The target is phosphoribosylpyrophosphate synthetase from Bacteroidota, possibly a single domain of it.

Target sequence: MKNYNSLNDALKDLRQRGYTANFKTQKVCLYCGDLDMRLDPQDFNVDESYRFPENINGVSCLLLAITSSGGLKGTLLDDYNTGPANINEAMMEKLNAHIQHAISG

The binder is a nanobody, numbered sequentially rather than by an antibody scheme.

Starting sequence: QVQLVESGGGLVQAGGSLRLSCAASGRTSNILTTAWFRQAPGKEREFVAAVNFGGSTKYADSVKGRFTISRDNAKNTVFLQMNSLKPEDTAVYYCAASDLVVEDLREDDFDYWGQGTQVTVSS

The predicted pose of the binder on its target:
């Protein structure tokens, strides 16, 4: 796992390594708006996880590198303003360790 | 590809108000920073206001307290509310976007630009 000095450095490097899709968390899945594609919890894995304790709105940012079972690579960026309260159990199980590390730090 | 279209410019008396809109279309999920710049005749383009993905805002000193940047929660649209307008606010206003968090707010950090909308403030 790499150490990045900033969110932008991590984004640039992940994108150069092929993580070019952009995912958003939904209640039951990840969503890629550019492709109108949804990934159920069983259809993706978190390859890398990064926390940046300082961001532009004063809260921690979580950045995940994600690969789908079909080989689609992308990132999930979350600043915790929305929180995980509206995701189902399957999504929580997939993401929980990464969310908890970002929140607790 | 991201396309940006500004609207809402026009002619207004000093002390008046205008609301500019910047509508984004295309691959907008990559956009992390949206900003307004302006260019008066014979001057360099200068930063006006920015909003980042988390909702944090920044303003040029010359517009603080008079201008407000905001983002529509449901749309890919960013607004610039301009109050207490002065003749020195006369310029072409450009919307700009970046797929990064822009810390220095320099025009070189923005890859996508609109065509601009004219704001003219008369005395």
């Amino acid at each position: 796992m790499k150490n990045y000095n900033s969110l932008n450095d991590a984004l640039k490097d992940l994108r150069q390594r092929g993580y070019t899709a952009n995912f958003k968390t939904q209640k039951v899945c990840l969503y890629c708006g550019d492709l109108d594609m949804r990934l159920d919890p069983q259809d993706f894995n978190v390859d890398e996880s990064y926390r940046f304790p300082e961001n532009i709105n004063g809260v921690s940012c979580l950045l995940l590198a994600i690969t789908s079972s079909g080989g689609l690579k992308g990132t999930l960026l979350d600043d915790y303003n929305t929180g995980p309260a509206n995701i189902n159990e399957a999504m929580m199980e997939k993401l929980n360790a990464h969310i908890q590390h970002a929140i607790s730090g | 590809q991201v396309q940006l279209v500004e609207s809402g410019g026009g002619l207004v008396q000093a002390g008046g108000s205008l609301r500019l809109s910047c509508a984004a279309s295309g691959r907008t999920s990559n956009i992390l920073t949206t900003a307004w710049f302006r260019q008066a005749p014979g001057k360099e383009r200068e930063f006006v206001a920015a909003v980042n993905f988390g909702g944090s805002t920044k303003y040029a000193d010359s517009v603080k307290g008079r201008f407000t940047i905001s983002r529509d929660n449901a749309k890919n649209t960013v607004f610039l509310q301009m109050n207490s307008l002065k003749p020195e606010d006369t310029a072409v206003y450009y919307c700009a976007a970046s797929d990064l968090v822009v810390e220095d707010l320099r025009e070189d950090d923005f890859d996508y630009w609109g065509q601009g909308t004219q704001v003219t403030v008369s005395s």

The target site spans helical residues including N8, L11, K12, R15 and D34, strand residues C61, L77 and D78, and loop residues including T20, N22, E54 to N57 and D79. All structures and outcomes here are model predictions, untested by experiment. Each mutant is built on the current lead and compared with it.

## Mutant 1

Q: Is N52Y+G54H, in the binder's CDR2, worth making?

A: Probably, yes: a large binding gain is predicted. N52 only grazes target I56, whereas Y52 rests against it. H54 gives up glycine's backbone hydrogen bond to target N81 for light contacts around I56. Covering that hydrophobic side chain may explain the gain, though neither mutation is isolated. This becomes the current lead.

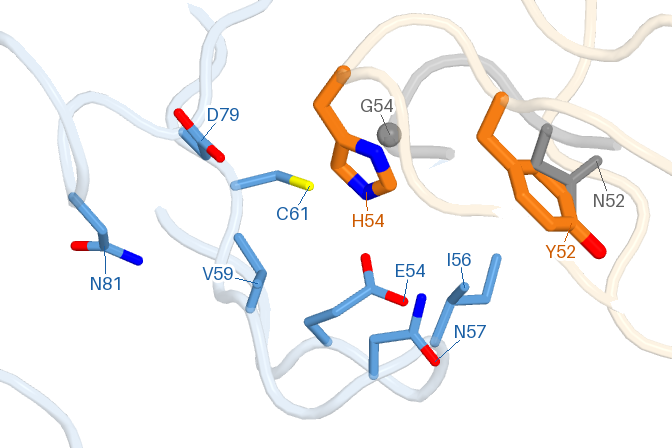
N52Y+G54H near target I56, C61 and N81, with old side chains gray, new ones orange and target residues blue. These views use one predicted model apiece and draw its polar contacts as dashes; the description keeps to bonds found in a majority of the models.

## Mutant 2

Q: Does L32A+F53L loosen the binder's hold?

A: Yes, the predicted hold is much weaker. Shortening CDR1's L32 removes its contact with target L77, while CDR2's L53 keeps L77 but loses C61. The pose shifts, and binder R27 and S29 lose their bonds to target D34. This hydrophobic patch seems to need bulk.

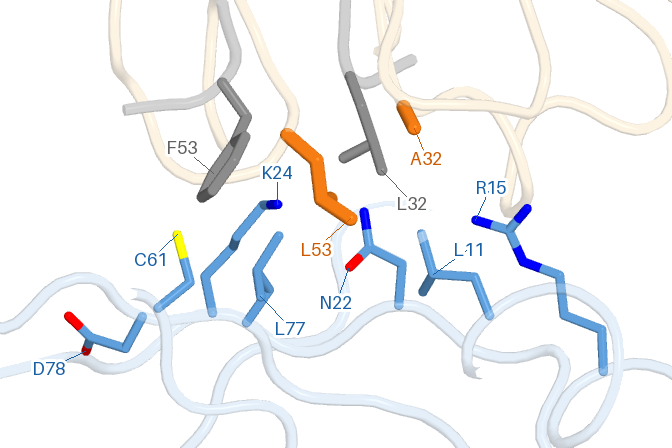
L32A+F53L near target N22, C61 and L77.

## Mutant 3

Q: Is binding lost with Y52N+S56G?

A: Yes, predicted binding falls sharply. N52 still meets target I56, but with a smaller, more polar side chain. G56 lacks the hydroxyl with which serine can hydrogen-bond to target N57. Either CDR2 change could be responsible.

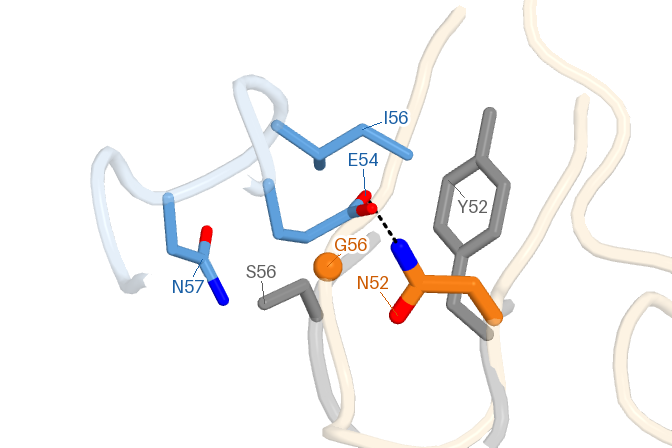
Y52N+S56G near target I56 and N57.

## Mutant 4

Q: Does F53W+D109E undermine the current lead?

A: No, it builds on it, with better predicted binding. The larger W53 keeps target C61 and L77 and also reaches D78 and D79. CDR3's position 109 has no lasting target contact either way, so tryptophan is the likelier cause. Both mutations are carried forward.

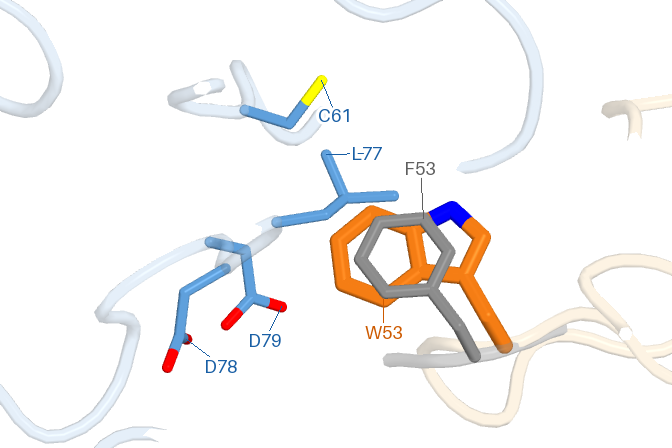
F53W beside target C61, L77, D78 and D79.

## Mutant 5

Q: Is W53K+D99Y+V101S harmful or helpful?

A: Very harmful, the model predicts, and it cannot place the binder reliably. The mutations remove the ring covering target L77, CDR3's salt bridge to target R15, and a valine lying against target I56. Without a dependable pose, their effects cannot be separated.

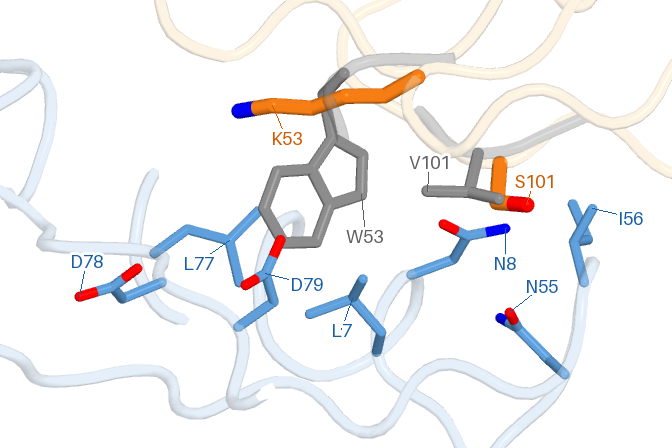
W53K and V101S, with target N8, I56 and L77.

## Mutant 6

Q: Does H54K+R106G disrupt association?

A: Yes, predicted association weakens. K54 forms a salt bridge with target D78 but leaves I56, which histidine covered, and binder W53 loses target D79. The new charge pair apparently does not compensate, although glycine at CDR3's non-contacting position 106 might also loosen that loop.

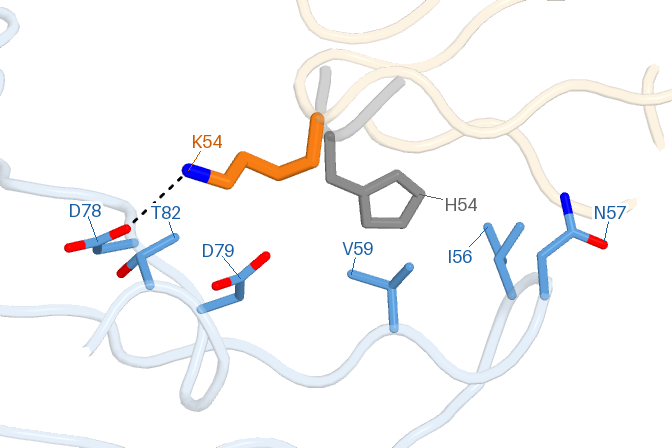
H54K near target I56, D78 and D79.

## Mutant 7

Q: Would G26S+L100N be worthwhile?

A: Probably not; binding is predicted to drop steeply. CDR3's L100 nestles against target N8, L11 and K12. Asparagine keeps N8 and hydrogen-bonds to target R15, but loses the other two, and binder D99's salt bridge to R15 disappears. CDR1's G26S removes only a faint contact with target D34, making position 100 the likelier culprit.

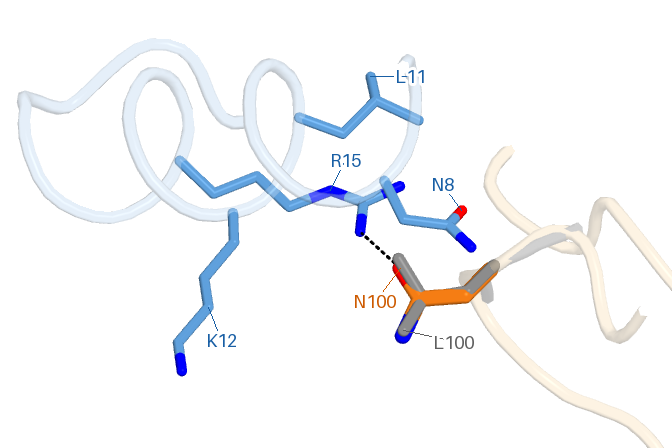
L100N beside target N8, L11, K12 and R15.

## Mutant 8

Q: Does L32Q+L100Y+E103V reduce the binder's grip?

A: Yes, the predicted grip is far poorer, and no trustworthy pose emerges. Previously, L32 met target L77, L100 lay along the target helix, and CDR3's E103 hydrogen-bonded to target N55. Added polarity, crowding or the loss of that bond could each contribute.

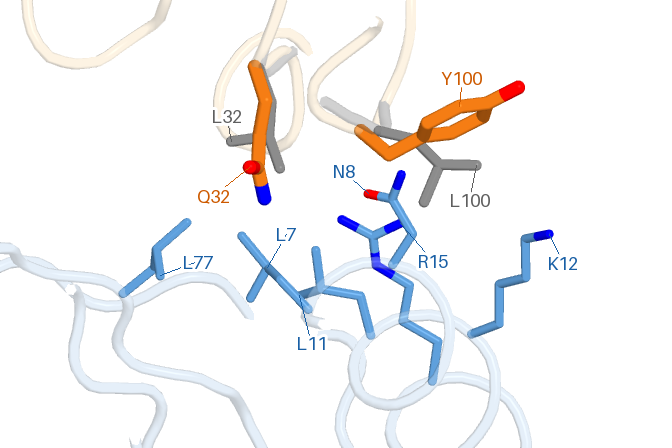
L32Q and L100Y laid onto the earlier design's pose, near target L11, K12 and L77.

## Mutant 9

Q: Does binding decline with S56V+K58S+L100E?

A: Yes, a decline is predicted. In CDR2, V56 touches target I56 and N57 but loses serine's hydrogen bond, and S58 drops a faint I56 contact. E100 retains only target N8, forming no salt bridge with nearby K12 or R15, while binder D99 loses its own. Opposite charge appears a poor substitute for leucine's fit.

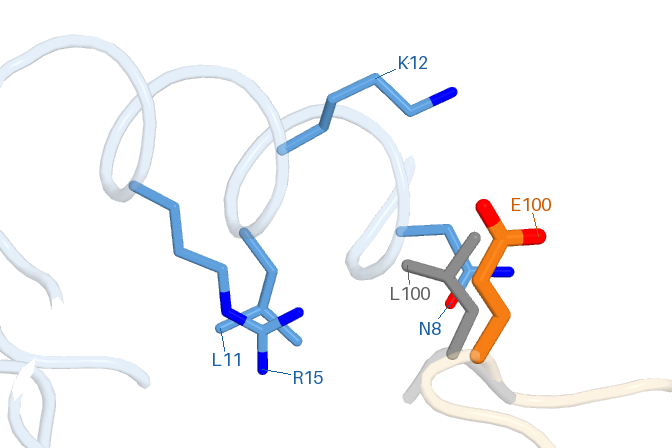
L100E beside target N8, L11, K12 and R15.

## Mutant 10

Q: Does T28S+W53L undercut what the current lead does well?

A: Yes, severely, by prediction. CDR1's position 28 skims target D34 either way. L53, however, only brushes target L77, abandoning C61, D78 and D79, and binder H54 leaves target I56. Hydrophobicity without a broad ring seems insufficient.

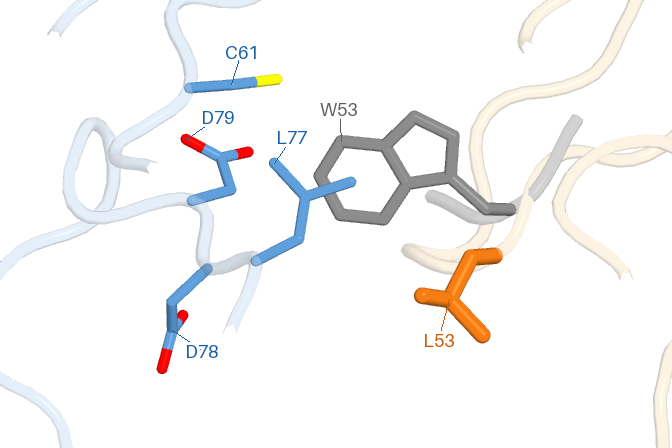
W53L beside target C61, L77, D78 and D79.

## Mutant 11

Q: Does L100M+V101A help or harm the complex?

A: It is predicted to harm it. M100 keeps target N8 and K12 but misses L11, while A101 preserves valine's contacts. Binder W53 also gains target L7 at the expense of D78 and D79. Leucine's branched shape may suit the helix better than methionine's flexible chain.

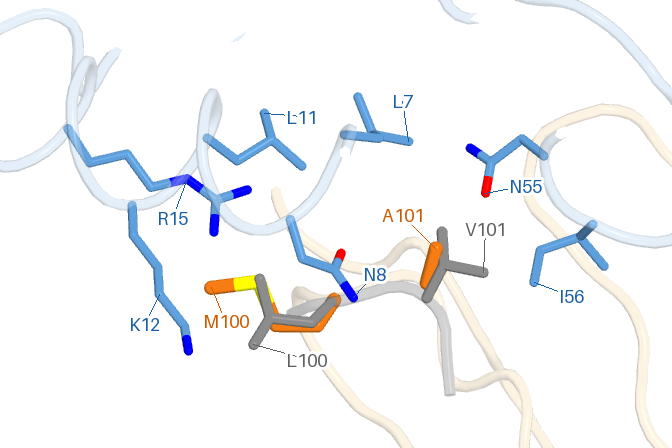
L100M+V101A near target N8, L11, K12 and I56.

## Mutant 12

Q: Does S29A+N30K+T57I interfere with association?

A: No, predicted association improves. In CDR1, both replacements give up hydrogen bonds to target N22, though A29 bonds to target D34 through its backbone. CDR2's position 57 stays off the target. These contacts do not explain the gain. All three mutations enter the current lead.

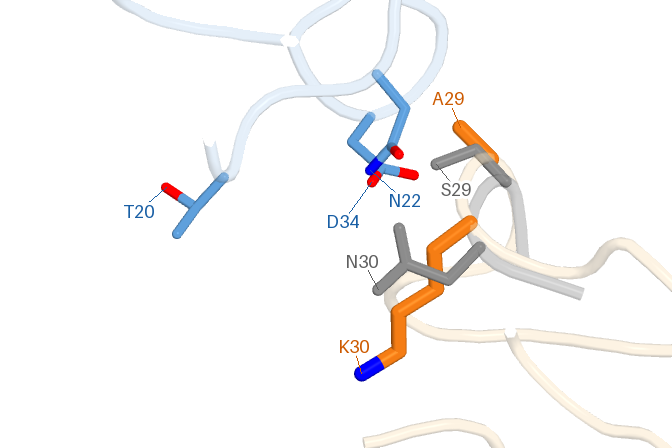
S29A+N30K near target T20, N22 and D34.

## Mutant 13

Q: Is A29S+Y52W worth adopting?

A: Not for binding; little change is expected. S29 adds a hydrogen bond to target D34 and touches N22, while W52 lies against target I56 as tyrosine does. Both positions seem to tolerate these alternatives, unless their effects cancel. The current lead stays.

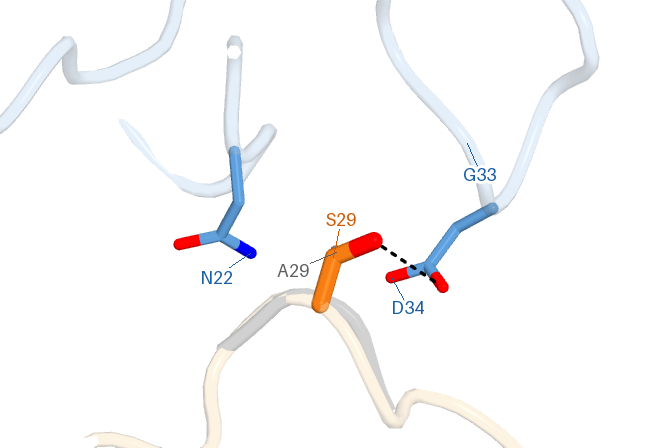
A29S near target N22 and D34.

## Mutant 14

Q: Does R27K+L32V+V101I weaken the hold on the target?

A: Yes, the modelled hold is reduced. Although still positive, CDR1's K27 loses arginine's salt bridge to target D34 and its hydrogen bond to target T20's backbone. The shorter V32 scarcely reaches target L77. I101 adds contact with target L7, apparently too little to offset these losses.

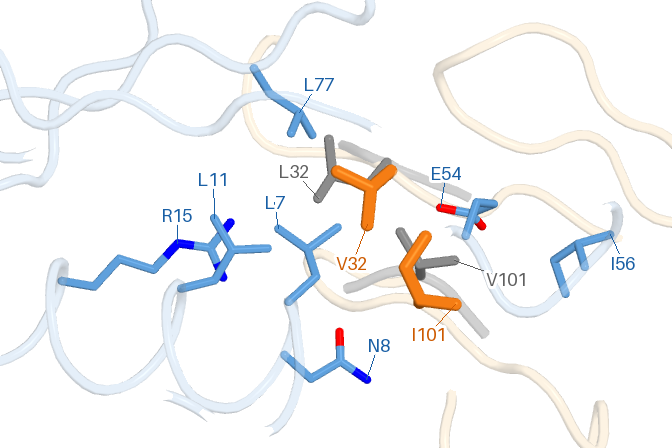
L32V and V101I near target L7, N8 and L77.

## Mutant 15

Q: Is binding sacrificed with R27K+W53V?

A: Yes, the predicted loss is large. K27 again misses arginine's bonds, and V53 keeps only target L77 from tryptophan's footprint. Binder H54 and L100 also lose target I56 and L11, respectively. The small valine probably leaves the patch underfilled.

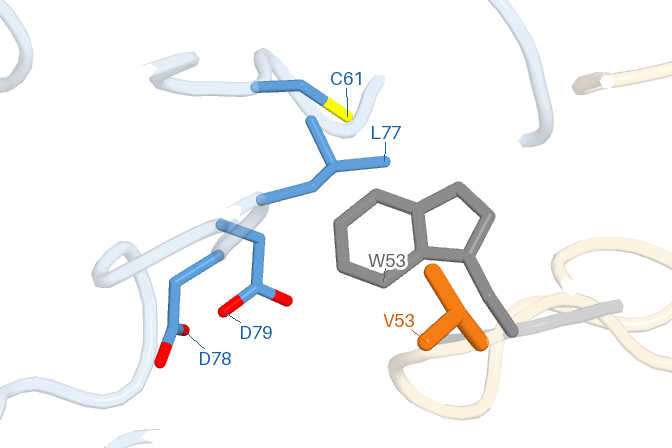
W53V beside target C61, L77, D78 and D79.

## Mutant 16

Q: Does A29M+L32I erode the current lead's strengths?

A: Yes, predicted binding is much worse. M29 loses the backbone bond to target D34, and binder R27 loses its salt bridge there. I32 contacts target L11 instead of L77. Methionine's bulk or isoleucine's different branching may displace CDR1.

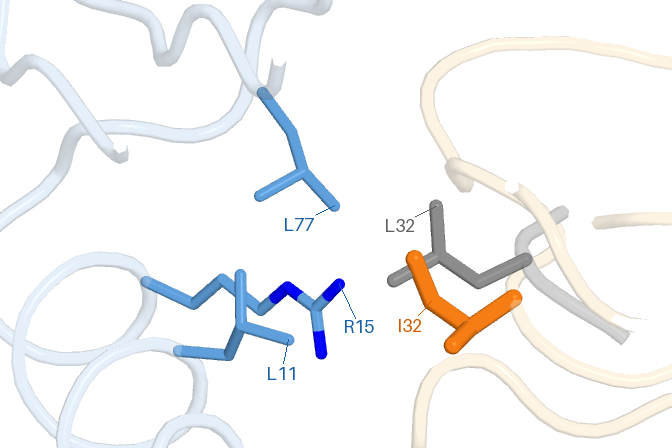
L32I near target L11, R15 and L77.

## Mutant 17

Q: Is R27T+L32S good or bad for the complex?

A: The prediction is strongly unfavorable. T27 touches target D34 but cannot form a salt bridge, and it loses the T20 bond. The small, polar S32 hardly meets target L77. Binder D99's salt bridge to target R15 also goes, suggesting effects beyond CDR1.

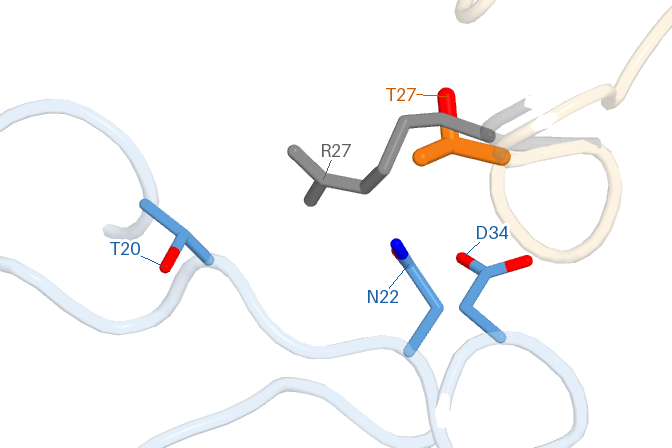
R27T near target T20, N22 and D34.

## What the predictions favor

The best design overall is mutant 12, carrying S29A+N30K+N52Y+F53W+G54H+T57I+D109E. It has a confidently modelled interface and far better predicted binding than the start.

Final sequence: QVQLVESGGGLVQAGGSLRLSCAASGRTAKILTTAWFRQAPGKEREFVAAVYWHGSIKYADSVKGRFTISRDNAKNTVFLQMNSLKPEDTAVYYCAASDLVVEDLREDEFDYWGQGTQVTVSS

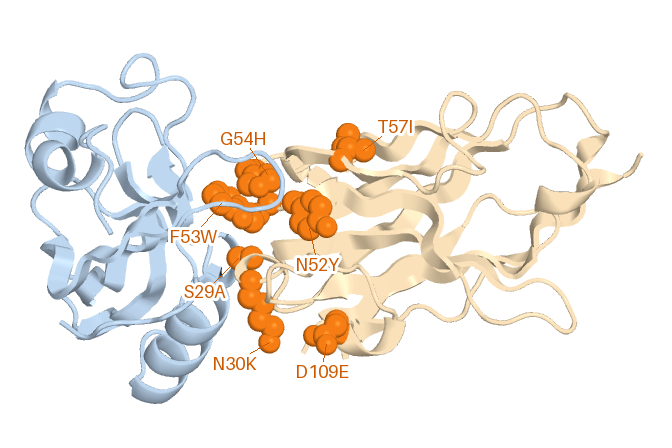
The whole final complex, with the target pale blue, the binder pale orange and side chains that differ from the start as orange spheres.

Since every mutant combines mutations, individual preferences remain inferences. The predictions favor broad hydrophobic coverage: tryptophan at binder 53 across target C61 and L77 to D79, leucine at 32 against L77, and leucine at 100 against N8, L11 and K12. Target I56 appears best served by tyrosine or tryptophan at binder 52, with histidine at 54.

Around this core, they favor binder R27 pairing with target D34 and T20, D99 with target R15, and S56 with target N57. Binder V101 supplies a backbone bond to target N8, E103 bonds to target N55, and a small residue at 29 keeps the backbone near target D34.

The models argue against shrinking position 53, replacing either leucine, or swapping R27 even for lysine. They also disfavor trading a snug nonpolar contact for a new hydrogen bond or salt bridge.